The site on this DUF2750 domain-containing protein from Bacillus posed a mixed chemical problem. It was crowded with glutamates and aspartates, whose charges are costly to remove from water, yet it also presented aromatic and aliphatic side chains and stretches of accessible backbone. The binder was a 115-residue nanobody, numbered here sequentially rather than by an antibody scheme. All structures and binding outcomes were computed, and none was measured.

Target sequence: MNEKELEMTLKLDPEKRYRYFIKKVVDYEEVWSLSNDKGWAISEDDNGTIQLHFWPTEEHAKQCSIEKWKGTYPESISLEDFVENWLPGMLEDKVGISIFFNNIDSVSIPISQVLSDIKDELENY

Starting binder: QLQLVESGGGLVQAGGSMRLSCAASRNINRATMGWHRQAPGKQRELVAKIESARTTYADSVKGRFTISRDNTKNTVYLQMNSLKVEDTAVYYCAARSYRWPGRYWGQGTQVTVSS

Predicted complex (target, then binder):
Amino acid sequence: MNEKELEMTLKLDPEKRYRYFIKKVVDYEEVWSLSNDKGWAISEDDNGTIQLHFWPTEEHAKQCSIEKWKGTYPESISLEDFVENWLPGMLEDKVGISIFFNNIDSVSIPISQVLSDIKDELENY
Amino acid sequence: QLQLVESGGGLVQAGGSMRLSCAASRNINRATMGWHRQAPGKQRELVAKIESARTTYADSVKGRFTISRDNTKNTVYLQMNSLKVEDTAVYYCAARSYRWPGRYWGQGTQVTVSS
């Protein structure tokens, strides 16, 4: 991914970053998160629910390895593993999802909607 | 902390069979489990992995090796049939899940196939 695309996508509003994420993870068949030896990057939403974070590319995830997540590293997850194991497991454990956080915000979206949107995008391939 | 303990390795004659086990210290439901191997002087390579029910195998072991899991025992298995001298390696169990950082590795178990 070139630097102009990185800069442009980080400035998109949250809904457009979400749509970009769906297209990219289906196109590349991989999803990115941040991890270290103690776990995955997490936050709490307004209801106190723990949420995990995912990015469309390594470069986008790396931009968020700062402050409370300093020392984390981008780690890729196959799209298949994300859909078949990660999202269903998070749903079972009542863990929320944050997509394409840009150090400012991300969309609020249920995991069931993320699964549906990935499935719909896969029909274009 | 997740701990993975491999067992079942040892010496076997070519053409023989062997079953490796990997006991996990924590629930492995929805984890991606796998077996990797490293022969002397070679890089570690994927042998087999199992996501929920879907399995993937290296070309060199297709039709001879079978990965399976028993989530009630937190254990993953590698059944190795028609063993060849080229299968000689240290075999490592590996696990990955949203519940754990990165990928966890066991300490490995040696498999030696003699002609």

The first variant carried S52L in CDR2, where binder Ser52 had hydrogen-bonded to target Asn85. Relative to the starting design, the substitution weakened the predicted association. No reliable pose emerged, although leucine may have been too bulky for this position.

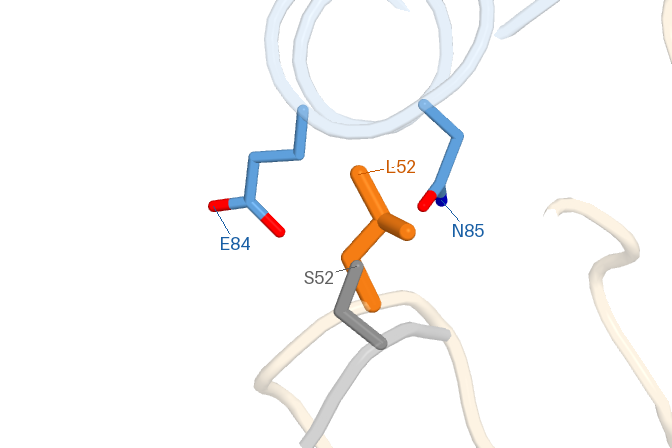
S52L overlaid on the earlier pose, with the old side chain gray, the new one orange, and target Glu84 and Asn85 blue. The close-ups each come from a single predicted structure, whose polar contacts are dashed; the text goes by what most predictions agree on, which may be fewer bonds.

R30H in CDR1 was combined with S97V and P101G in CDR3. Binder Arg30 had contacted target Glu84, Asn85, Pro88 and Glu92, Ser97 had bonded through its backbone to target Trp40, and Pro101 had rested against the target's Asp37–Gly39 loop. This variant was predicted to be a weaker binder than the running best. It could not be placed confidently, and losing the Glu92 salt bridge or loosening CDR3 were both possible causes.

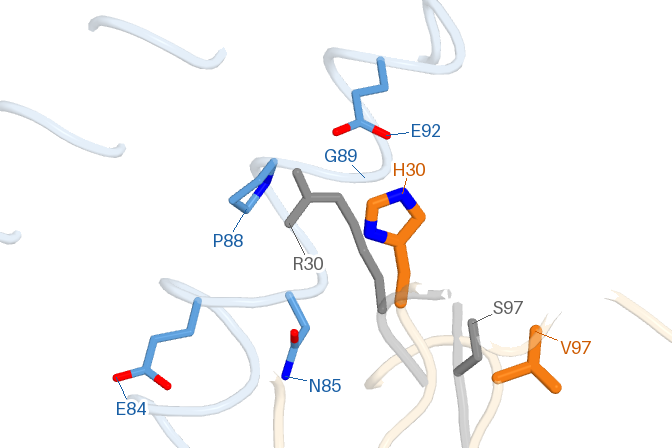
R30H and S97V overlaid on the earlier pose, with target Glu84, Asn85, Pro88 and Glu92.

E51N, W100Y and P101H came next. Binder Glu51, in CDR2, had lain near the like charges of target Glu80 and Asp81, the Trp100 backbone had bonded to target Trp40, and Pro101 had met the adjoining loop. Computationally, the variant bound comparably to the running best and was not kept. Asn51 and His101 only grazed the target and Tyr100 made no lasting contact, so reduced repulsion may have offset lost interactions.

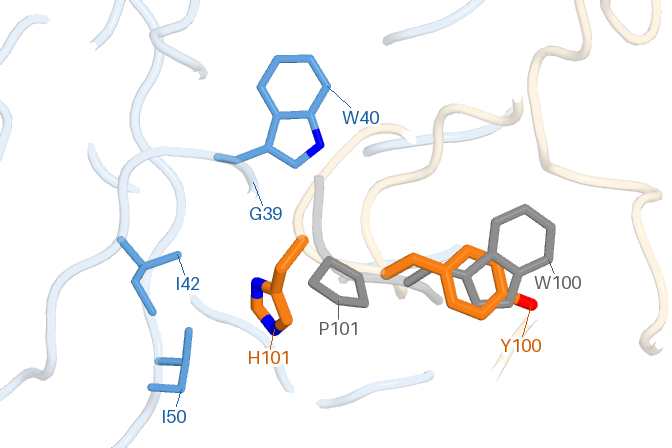
P101H and W100Y, with the old binder overlaid on the new pose beside target Gly39, Trp40, Ile42 and Ile50.

Another variant combined A53R, P101F and G102E. Binder Ala53 had lacked a steady partner, Pro101 had lain against target Asp37–Gly39, and Gly102 had brushed target Trp40 and Glu75. With these substitutions, the binder was expected to bind better, and it became the running best. Arg53 formed a salt bridge with target Glu80, and Glu102 met target Lys38. Phe101 nestled against target Leu52 and Val95 and paired backbones with Trp40. Binder Lys49 and Glu51 gained bonds to the target backbone, while Arg30 lost one. Charge pairing and nonpolar burial probably helped, but their contributions were not separated.

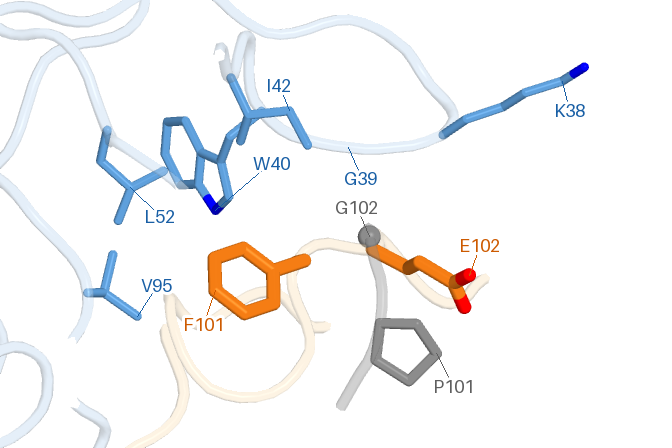
P101F and G102E, with the old binder overlaid on the new pose beside target Lys38, Trp40, Leu52 and Val95.

R96N replaced a CDR3 arginine that had lain against target Trp40, paired with Glu75 and bonded to the backbone of Asn36 and Gly39. Predicted binding rose sharply, and the substitution was carried forward. Asn96 kept only the Trp40 contact, but binder Lys49 now paired with target Glu75, and binder Arg54 reached target Glu30 and Ser76. The shorter side chain may have let CDR2 settle more favorably.

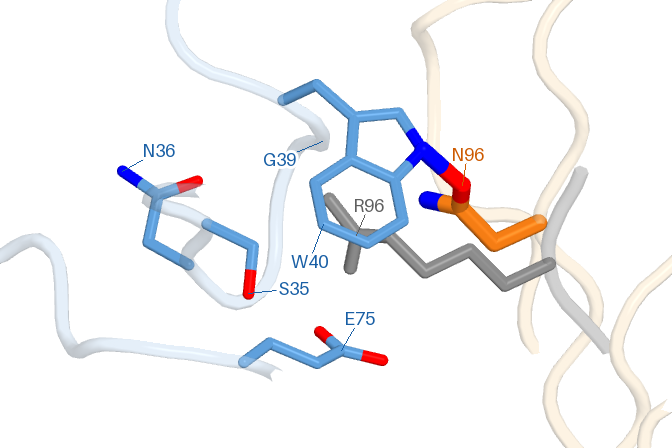
R96N with target Asn36, Gly39, Trp40 and Glu75.

S52A removed the hydroxyl from a serine that by then bonded to target Asp81 and Asn85. The modelled association was essentially unaltered, and serine was retained. Alanine only skimmed both residues, suggesting that those hydrogen bonds contributed little net benefit.

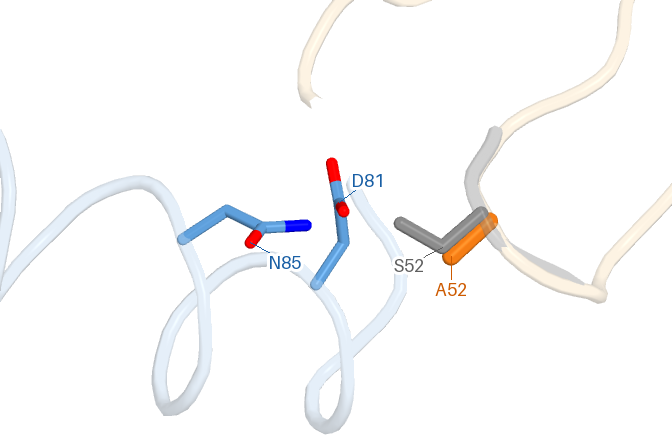
S52A with target Asp81 and Asn85.

N96Y put an aromatic ring where asparagine had rested against target Trp40. Carrying it, the nanobody was predicted to bind more weakly than the running best. Tyr96 contacted target Trp40 and Glu75, so lost contacts did not explain the result. As with arginine, a large residue may have fitted poorly here.

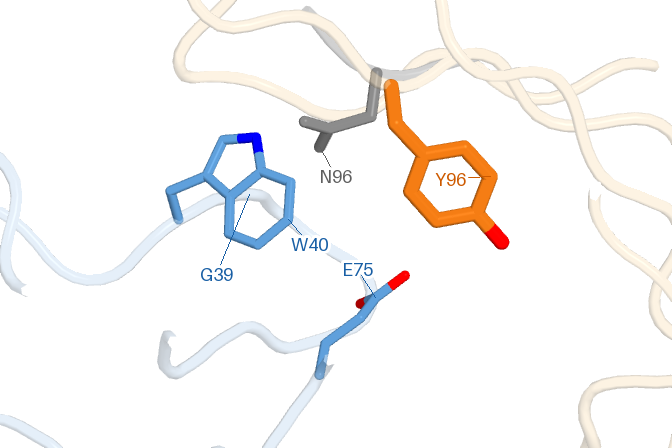
N96Y with target Gly39, Trp40 and Glu75.

S52K, R53K and E102G were introduced together. Binder Ser52 had bonded to target Asp81 and Asn85, Arg53 had paired with target Glu80, and Glu102 now only brushed target Lys38 and Gly39. Computationally, the variant bound far less favorably than the running best. Lys52 gained a salt bridge with target Glu84, Lys53 had no stable partner, and Gly102 remained marginal. Crowding at position 52 and loss of the Glu80 pairing may both have mattered.

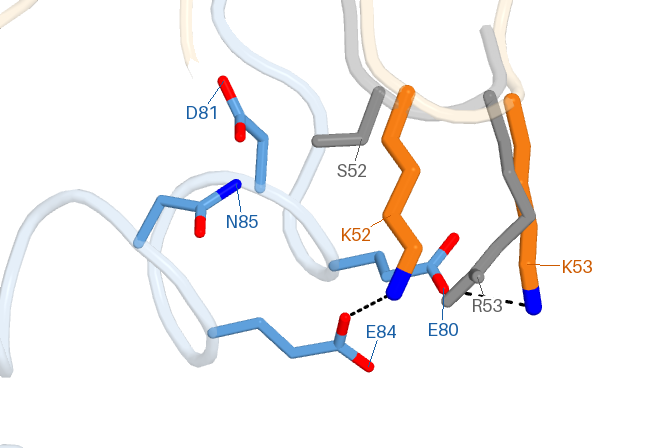
S52K and R53K with target Glu80, Asp81, Glu84 and Asn85.

R54Y, E102H and R103Q altered CDR2 and CDR3. Binder Arg54 had engaged target Glu30, Ser76 and Ser78, while Glu102 was peripheral. Binder Arg103 had paired with target Glu75 and bonded to Ser35 and the backbone of Asn36 and Lys38. The variant was expected to bind much worse. Its pose was uncertain, but removing positive partners for target carboxylates was a plausible cause.

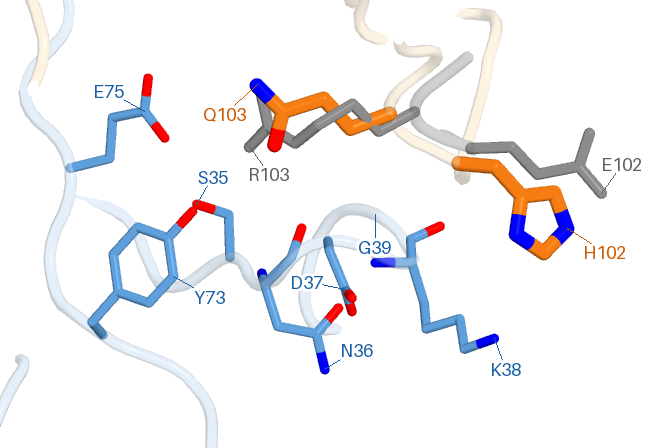
R103Q and E102H with target Ser35, Asn36, Lys38 and Glu75.

R54S alone shortened the arginine that had formed a salt bridge with target Glu30 and a hydrogen bond with Ser76. Predicted binding dropped. Serine merely grazed target Ser78 and Glu80, apparently lacking the reach and charge to replace those interactions.

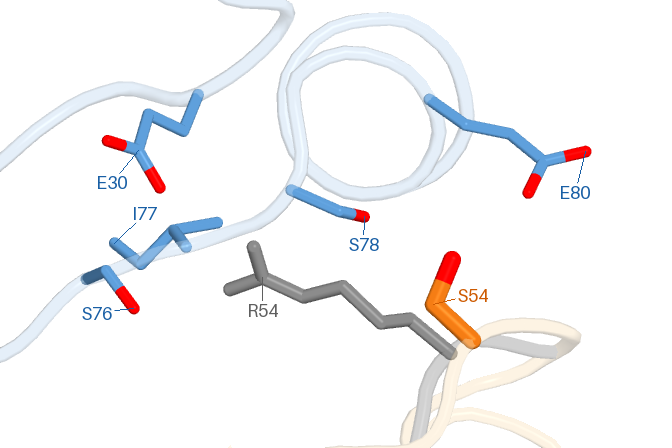
R54S with target Glu30, Ser76, Ser78 and Glu80.

K49R, E51Y and R53D all fell in CDR2. Binder Lys49 and Arg53 had paired with target Glu75 and Glu80, respectively, and Glu51 had bonded to the backbone of target Ser78. Relative to the running best, the combination greatly weakened the computed association. Arg49 kept its salt bridge, but Tyr51 lost the backbone bond and Asp53 faced the like charge of Glu80. Either of the latter changes could have contributed.

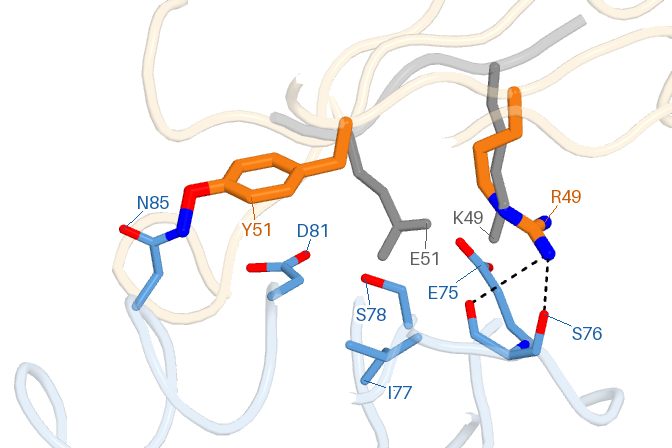
E51Y and K49R with target Glu75, Ser76, Ser78 and Asp81.

Y98F removed the hydroxyl from a CDR3 ring lying against target Trp86 and Gly89. The variant was predicted to bind about as well as the running best, and tyrosine stayed. Phenylalanine kept those contacts and added target Asn85 and Met90, suggesting that the ring mattered more than the hydroxyl.

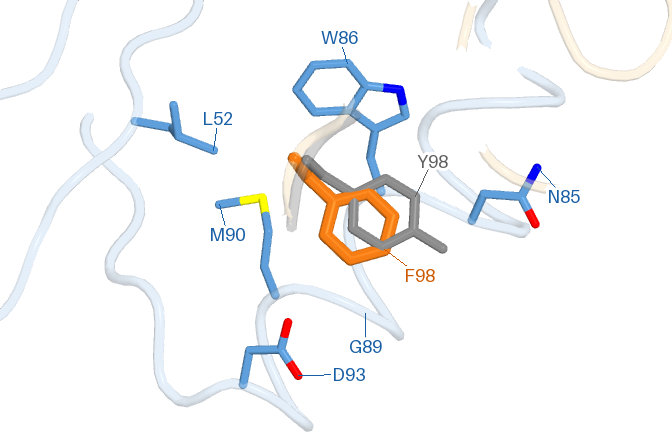
Y98F with target Asn85, Trp86, Gly89 and Met90.

E51T replaced the glutamate that had bonded to the target Ser78 backbone while sitting near the negative charge of Asp81. Computationally, this variant bound much less favorably. Threonine made only glancing contact with Asp81, and binder Ser52 and Arg54 also lost polar interactions. In this pose, the glutamate's backbone bond may have positioned CDR2 well enough to outweigh the repulsion. The tolerated E51N combination had been tested before that bond appeared.

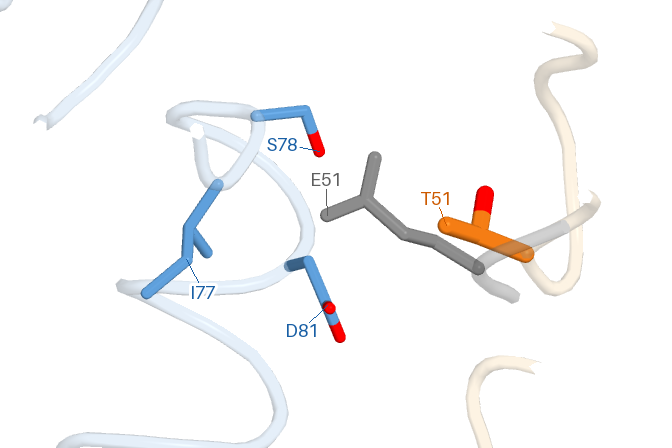
E51T with target Ile77, Ser78 and Asp81.

S52R placed a long cation where serine had bonded to target Asp81 and Asn85. With it, the binder was expected to bind worse. Arg52 traded those bonds for a salt bridge with target Glu84. Alongside the leucine, lysine and alanine variants, this suggested that small size counted for more than charge.

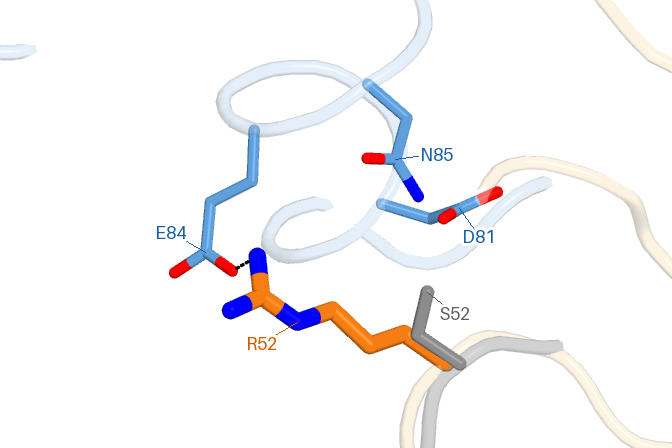
S52R with target Asp81, Glu84 and Asn85.

E51R reversed the charge of the residue lying against target Ser78 and Asp81. Predicted binding fell steeply, and no dependable pose was obtained. An arginine side chain cannot accept a hydrogen bond from a backbone amide, which may explain why it did not replace glutamate.

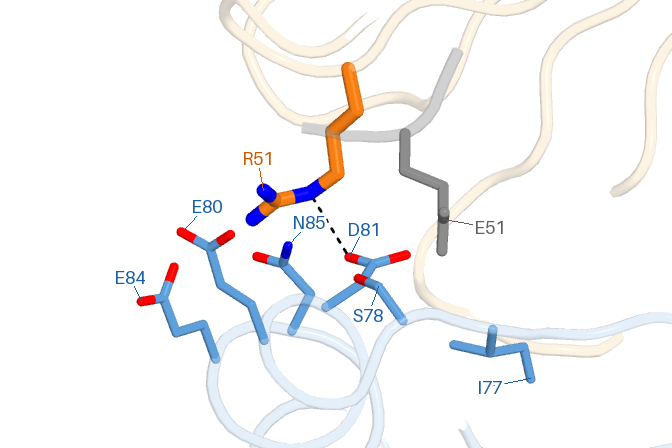
E51R with target Ser78, Glu80 and Asp81.

R103S shortened the CDR3 arginine that had linked target Ser35, Asn36, Lys38 and Glu75. Relative to the running best, it greatly weakened the modelled association. The new contacts could not be assigned, but serine was probably too short to sustain that network and could not form the salt bridge.

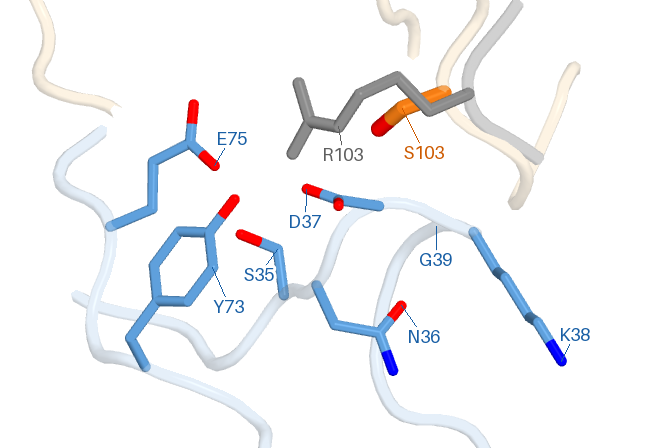
R103S with target Ser35, Asn36, Lys38 and Glu75.

The best design overall carried A53R, R96N, P101F and G102E. It was predicted to bind far better than the starting nanobody, with moderate confidence in the modelled interface.

Final binder: QLQLVESGGGLVQAGGSMRLSCAASRNINRATMGWHRQAPGKQRELVAKIESRRTTYADSVKGRFTISRDNTKNTVYLQMNSLKVEDTAVYYCAANSYRWFERYWGQGTQVTVSS

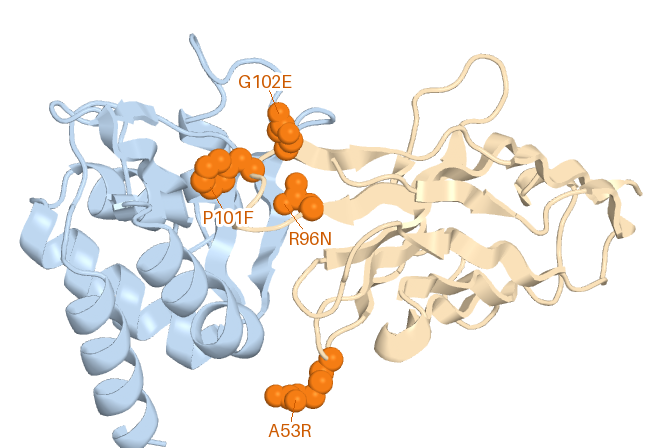
The final complex, with the target pale blue, the binder pale orange and the substituted side chains as orange spheres.

The predictions favored a binder that met the target's carboxylates with well-placed cations: Lys49 and Arg103 at target Glu75, Arg53 at Glu80, Arg54 at Glu30, and Arg99 at Glu92 and Asp93. Single substitutions supported this directly for Arg54 and Arg103. Aromatic rings suited the nonpolar patches, with binder Phe101 against target Ile42, Ile50, Leu52 and Val95, and either tyrosine or phenylalanine at binder position 98 against target Trp86.

The predictions also favored keeping binder Glu51 for its bond to the target backbone, serine or alanine at position 52, and a compact asparagine at 96. They disfavored bulk at 52 and 96, shortening the arginines at 54 and 103, and adding positive charge at 51 or 52 simply because the neighboring surface was acidic.